# Side-chain changes in a minibinder against a NUDIX domain-containing protein

The target is a bacterial NUDIX domain-containing protein.

Target sequence: MVKWSDSYLGRLRQVVGNRLLLVCGGRAIVEDNWGCILLQKRSDFKVWGLPGGGPEEGESIEQCLAREVYEETGLTVKRFEAVGFSSNPAIETVTYPNGDRVQNYILILRAAEWEGNLACLDGESLALDFFELACLPELMLCDRLVLEKFQEYKRTGQFQLF

Starting binder sequence: NELKEIIRILDEAGEELKKAIEELEEEIRESGGKDEELKKELKELKKIQHEGRKIYYKKKRELQEEEKRQQ

Predicted complex (target, then binder):
């Protein structure tokens, strides 16, 4: 795992400070065999959310998301399926506790095949668990919207641009 | 142990049921949402999934408690 200061975004912040950055990334929907959704309790915001993150130089978005899922959850994704793309500035603009601001452009991928056992391999996850869609914990708005659009994707078969 | 085997069997059953539900959802989409018999089947499969999910997680909790007692 790469320290923040050595990461692409960490190094960019050393040059630009807290300026709003337009960044790309991914969020992963991981289901168990009974349709429950993997969530992580984030250390930075202390709420539950989907695994995800931004790419490092040289990564495709699938490589990025597979790495992020592994680092955050211990699971290995074998194959992704595209669900949608989230880019509404009102939903995807985040101010972190340190003052950094990002406006996210996020590809939503379903982990179509995955394996492994849950483990918190980095410091970003306080807890990991699978939740029924009918009984989700409190989520950030962006993650709640992703799961709503995932259900629409399953109902319509259509890629969800939102 | 016996709980681990039961959980494995339930895992396999859950996977097959999930695939059947997804396949049926696709068939309904391809019919333009007009096949009421398929919608009825989907509702039944989701009811079975809901009940099976409860059994599966109950067994998972039982295994967790058993493993705690052995530590």
């Amino acid at each position: 795992m790469v320290k923040w200061s050595d990461s692409y975004l960490g190094r960019l912040r050393q040059v630009v400070g807290n300026r709003l950055l337009l960044v790309c990334g991914g969020r992963a929907i991981v289901e168990d065999n009974w349709g429950c959704i993997l969530l992580q309790k984030r250390s930075d915001f202390k709420v539950w959310g989907l695994p995800g993150g931004g790419p490092e130089e040289g990564e495709s978005i699938e490589q990025c998301l597979a790495r992020e899922v592994y680092e955050e959850t211990g699971l290995t994704v074998k194959r992704f399926e595209a669900v949608g793309f989230s880019s509404n500035p009102a939903i995807e603009t985040v101010t972190y506790p340190n003052g950094d601001r990002v406006q996210n452009y996020i590809l939503i991928l379903r982990a179509a095949e995955w394996e492994g056992n849950l483990a918190c391999l980095d410091g970003e996850s306080l807890a990991l668990d699978f939740f029924e869609l009918a009984c989700l914990p409190e989520l950030m708005l962006c993650d709640r919207l992703v799961l709503e659009k995932f259900q629409e994707y399953k109902r319509t078969g259509q890629f969800q641009l939102f | 142990n016996e709980l681990k085997e039961i959980i494995r069997i339930l895992d396999e059953a859950g996977e097959e049921l999930k695939k059947a539900i997804e396949e049926l959802e696709e068939e309904i989409r391809e019919s333009g949402g007009k096949d009421e018999e398929l919608k009825k089947e989907l509702k039944e499969l989701k009811k079975i999934q809901h009940e099976g999910r409860k059994i599966y997680y109950k067994k998972k909790r039982e295994l967790q408690e058993e493993e705690k007692r052995q530590q």

All structures and binding outcomes here are computed predictions of the interface, and none has been tested by experiment.

## Helix 1 and the tyrosines of helix 2

The first mutant carries G14D, E25S and R29K. Binder G14 grazes target N33 and W34, E25 grazes target K154, and R29 hydrogen-bonds to the K154 backbone while resting against target T156 and G157. Predicted affinity falls sharply. No reliable pose emerges, so the cause is unclear, though aspartate may crowd the space left by glycine.

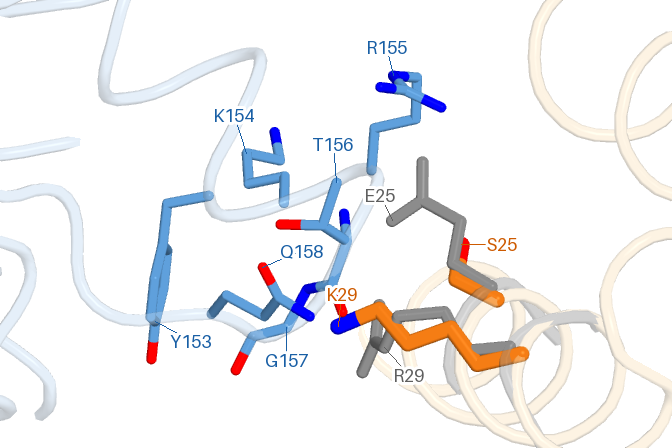
R29K and E25S are overlaid on the parent pose near target Y153 to Q158, with old side chains gray, new ones orange and target residues blue. Only one of the repeated predictions is pictured each time, with dashes for its possible hydrogen bonds; some don't hold up in repeat predictions, and the text doesn't count them.

The next mutant combines E22V, Q49M and Y57S. Binder E22 forms a salt bridge with target R110, Q49 brushes target W34, and Y57 hydrogen-bonds to target D32 and contacts C36. By the model, this mutant is far less likely to bind. It cannot be placed confidently, perhaps because valine lacks the charge and serine the reach.

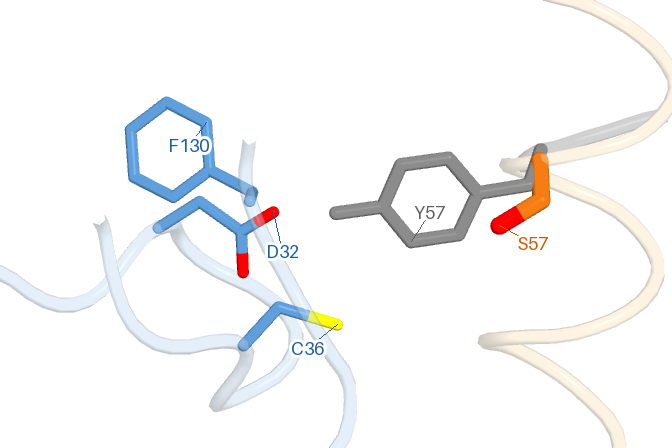
Y57S is overlaid on the parent pose beside target D32, C36 and F130.

L10F, R29E and Q49E replace a leucine whose backbone hydrogen-bonds to target W34, the arginine bonded to target K154, and the glutamine beside W34. The changes are expected to reduce affinity greatly. Without a dependable pose, their effects cannot be separated.

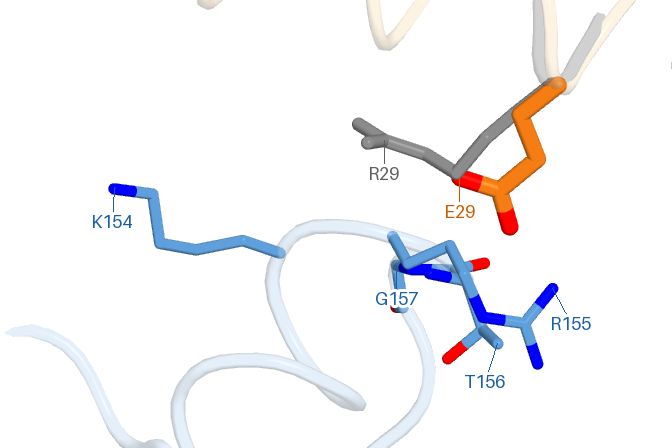
R29E is overlaid on the parent pose near target K154 to G157.

In the mutant E15D, L17V, Y56F, the original glutamate lies against target N33, the leucine skims target W34, and the tyrosine rests on W34. Predicted affinity falls. Binder D15 and F56 keep their partners, V17 has no steady contact, and Q49 settles against W34. These small shifts do not clearly explain the decline.

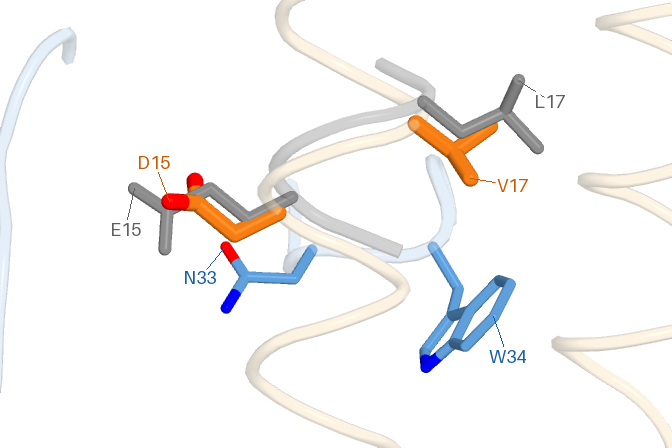
E15D and L17V are shown with target N33 and W34.

L10W and A13F enlarge residues that meet target W34, while Y57H replaces the tyrosine bonded to target D32. The model rates binding as less likely. The pose is uncertain; crowding around W34 and histidine's shorter reach are both plausible causes.

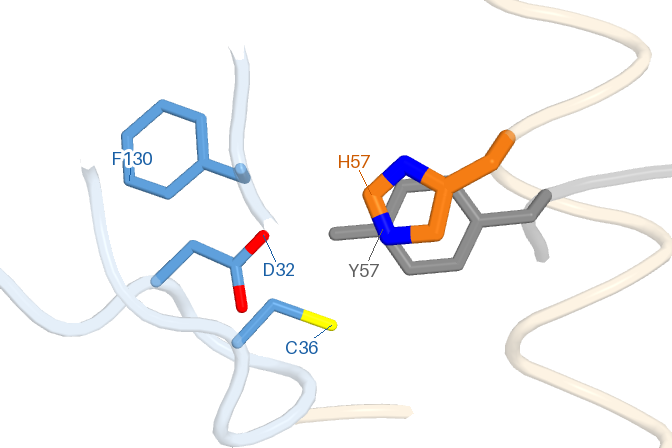
Y57H is shown with target D32, C36 and F130.

G14F, R29T and Y56Q alter the glycine beside target N33 and W34, the arginine reaching target K154, and the tyrosine on W34. A large drop in predicted affinity follows. No convincing complex forms, possibly because a ring is added where room is scarce and removed where it covers the tryptophan.

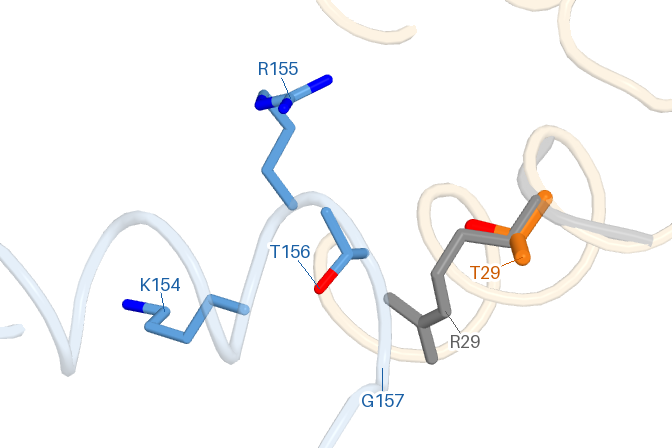
R29T is overlaid on the parent pose near target K154 to G157.

## The polar contacts around target N33 and E132

The starting design next receives D11A, R29H and H50R. Binder D11 hydrogen-bonds to target N33, R29 bonds to the target K154 backbone, and H50 only grazes target E132. Predicted affinity rises sharply, and this mutant becomes the parent sequence.

Binder A11 now skims N33, H29 lies against target R155, and R50 meets E132, whose negative charge should suit a long, positive side chain. Binder E15 gains a hydrogen bond to N33, while binder K18 and E22 form salt bridges with target E31 and K154, respectively. The E22 bridge to target R110 is lost, as are the bonds from binder L10 and R53 to target W34. The benefit may lie in this wider rearrangement, and no single change can be credited.

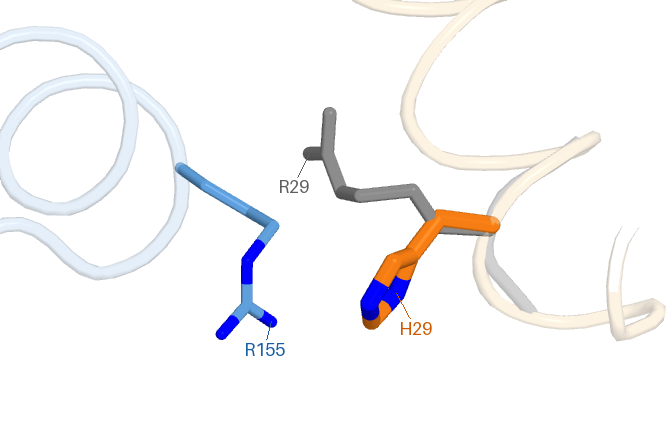
R29H is shown beside target R155, with the old binder overlaid on the new pose.

G14F, E22K and E26Q act on the glycine near target N33 and W34, the glutamate paired with target K154, and a glutamate brushing target R155. This mutant is expected to reduce affinity severely. Its placement is unreliable, but lysine could repel K154, and phenylalanine may again be too large for position 14.

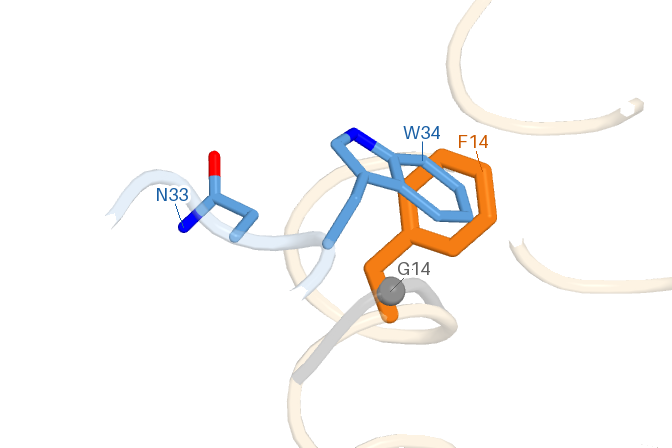
G14F is overlaid on the parent pose beside target N33 and W34.

Another mutant carries E26G, R53Y and Y56L. Binder E26 lies near target R155, R53 forms a salt bridge with target D32 and contacts W34 and C36, and Y56 also rests on W34. Binding becomes much less likely, by the model. No trustworthy pose results; loss of the charge pair, poorer cover of W34 and a helix loosened by glycine could each contribute.

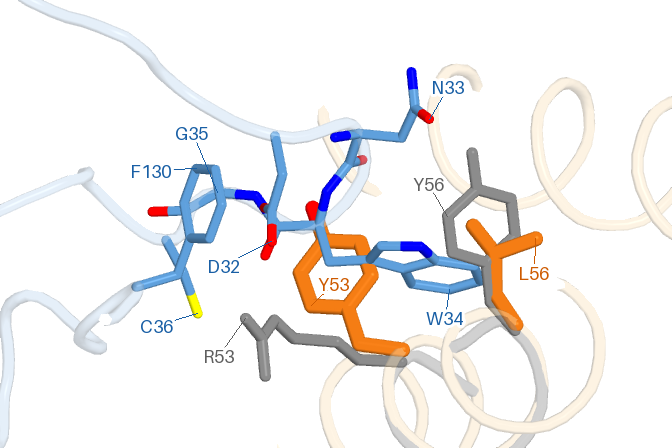
R53Y and Y56L are overlaid on the parent pose near target D32 to C36 and F130.

E23D, Q49R and R50K change a glutamate with no steady contact, a glutamine now bonded to the target W34 backbone, and the arginine on target E132. Predicted affinity falls. Binder R49 touches W34 without that bond, and K50 only grazes E132. Binder Q64 gains contact with target N117, while H29 leaves target R155. Charge alone may not replace arginine's reach at position 50.

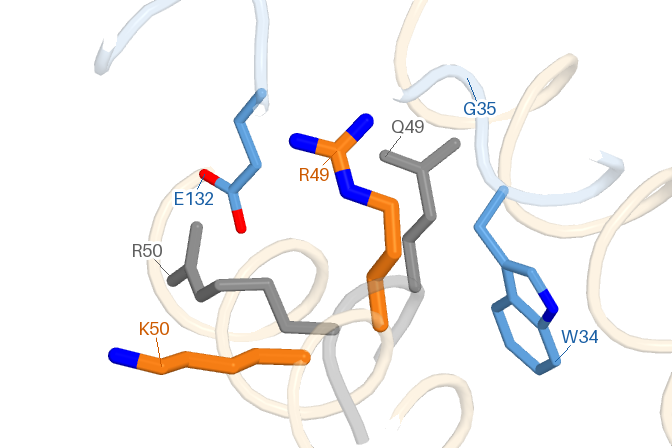
Q49R and R50K are shown with target W34, G35 and E132.

E22Q and R53Q neutralize the partners of target K154 and D32, and Q64I replaces a glutamine brushing target N117. The model predicts a steep fall in affinity. It finds no secure pose, and the missing salt bridges are the likeliest explanation.

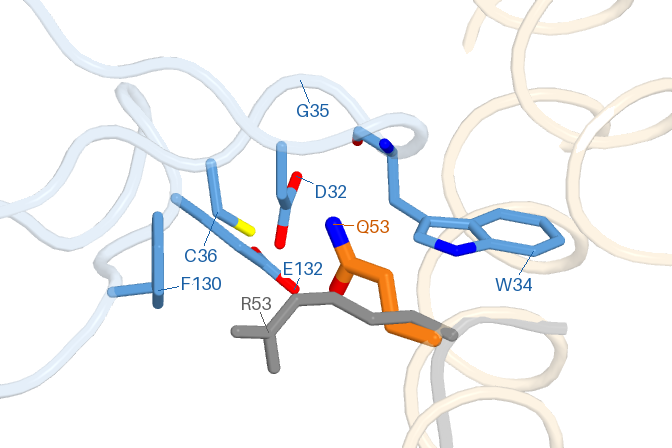
R53Q is overlaid on the parent pose near target D32, W34, C36 and E132.

## The target W34 loop and the edge at N117

The mutant I21K, E26N, Q49S replaces an isoleucine without steady contact, the glutamate near target R155, and the glutamine bonded to the target W34 backbone. It is expected to enhance affinity and becomes the parent sequence.

Binder K21 now hydrogen-bonds to the W34 backbone, while S49 and N26 only skim W34 and R155, respectively. Binder E15 adds a backbone-to-backbone bond with target N33, and Q64 rests on target N117. Binder K18 gains contact with target G35 but loses its bond to the D32 backbone. Lysine plausibly helps by supplying a long hydrogen-bond donor, although its effect is not isolated.

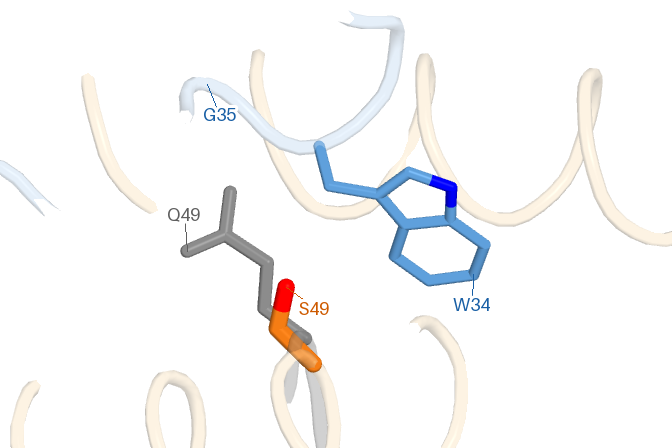
Q49S is shown with target W34 and G35.

N1S, K21I and Q64E alter a terminal residue with no steady contact, the lysine bonded to target W34, and the glutamine on target N117. By the model, this mutant is less likely to bind. Binder I21 makes no lasting contact, E64 only brushes N117, and K18 leaves target N33. This supports a role for K21, though position 64 may contribute.

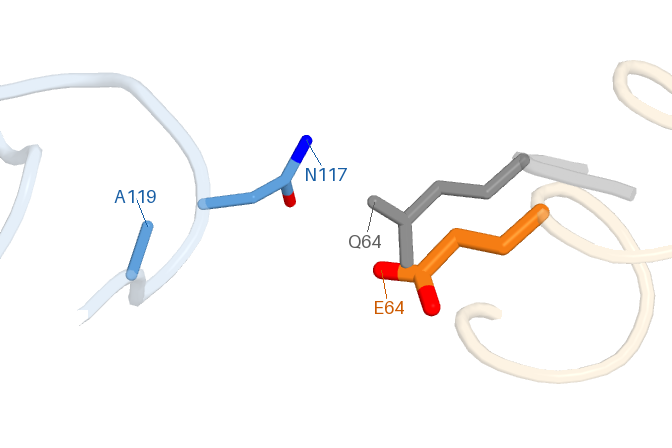
Q64E is shown with target N117 and A119.

E15M, K21E and E22Q replace the polar partners of target N33, W34 and K154, respectively. Predicted affinity falls far below the parent's. Binder M15 touches N33 without hydrogen bonds, E21 has no steady contact, and Q22 merely grazes K154. A new bond from binder K60 to the target G116 backbone apparently cannot compensate.

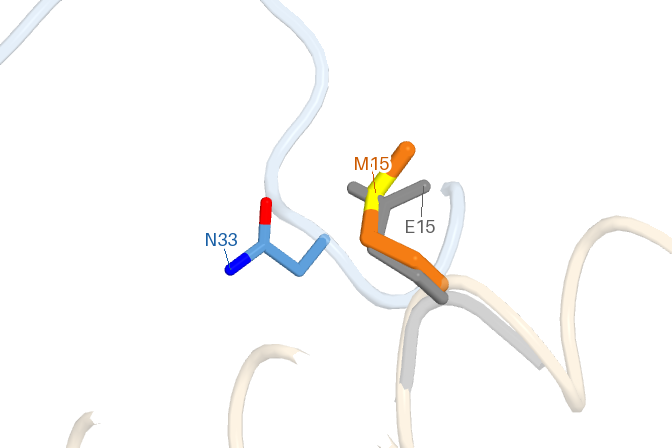
E15M is shown beside target N33.

I7V and L38A shorten residues without steady target contacts, and Q64I replaces the glutamine on target N117. Predicted affinity is essentially unchanged, and the parent sequence is kept. Binder V7 and A38 remain uninvolved, and I64 only skims N117. That contact seems dispensable, which points to E22Q and R53Q in the earlier mutant containing Q64I.

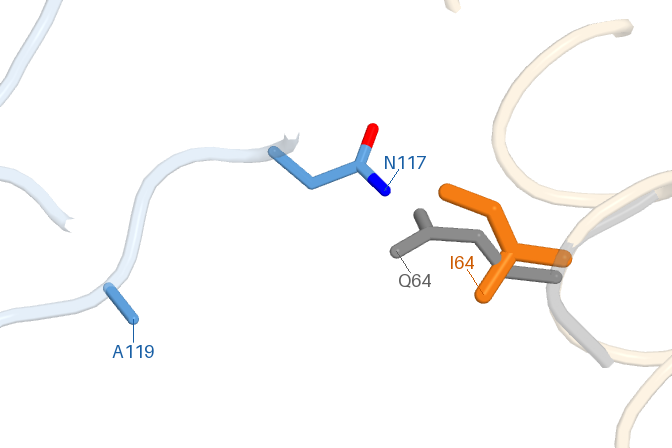
Q64I is shown with target N117 and A119.

L10F, S49T and G52W enlarge residues that each lightly touch target W34. The changes are expected to reduce affinity greatly. Binder F10 and W52 press against W34 and T49 still brushes it, but the K21 bond to W34 disappears, along with the E15 backbone bond and K18 contact to target N33. The added bulk probably displaces helix 1 from its polar partners.

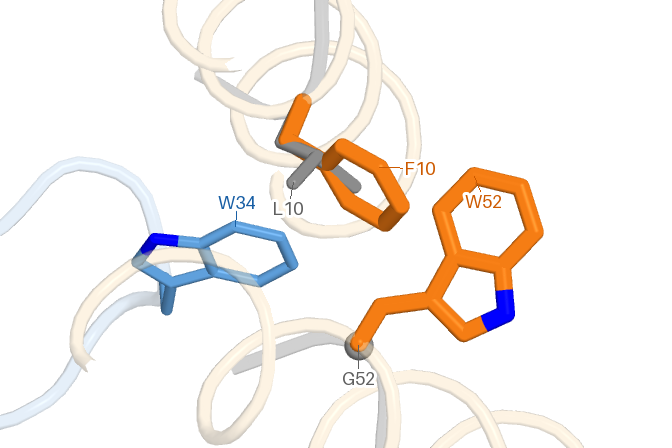
G52W and L10F are shown around target W34.

## The interface as a whole

The best design carries D11A, I21K, E26N, R29H, Q49S and H50R, and its predicted affinity is far above that of the starting binder.

Final binder sequence: NELKEIIRILAEAGEELKKAKEELENEIHESGGKDEELKKELKELKKISREGRKIYYKKKRELQEEEKRQQ

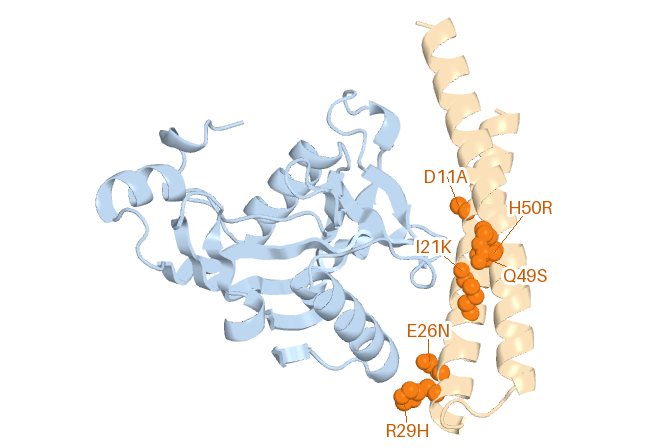
The final complex shows the target in pale blue, the binder in pale orange, and side chains that differ from the start as orange spheres.

The predictions favor a binder that surrounds target E31 to C36 with matched charges and hydrogen bonds. On helix 1, that means glutamate at 15 for target N33, lysine at 18 for E31, lysine at 21 for the W34 backbone, and glutamate at 22 for K154, despite the nearby like charge of E31. On helix 2, they favor arginines at 50 and 53 for target E132 and D32, and tyrosines at 56 and 57 to cover W34 and bond to D32. At the edges, binder H29 meets target R155, and binder K60 and Q64 meet target N117, though Q64 appears replaceable.

The predictions disfavor neutralizing binder position 22 or 53, reversing the charge at 21 or 22, replacing either tyrosine, and adding bulk at 10, 14 or 52. Because every mutant combines changes, these preferences are inferences. Extra contact with target W34 appears to be a poor trade when it costs the hydrogen bonds around that loop.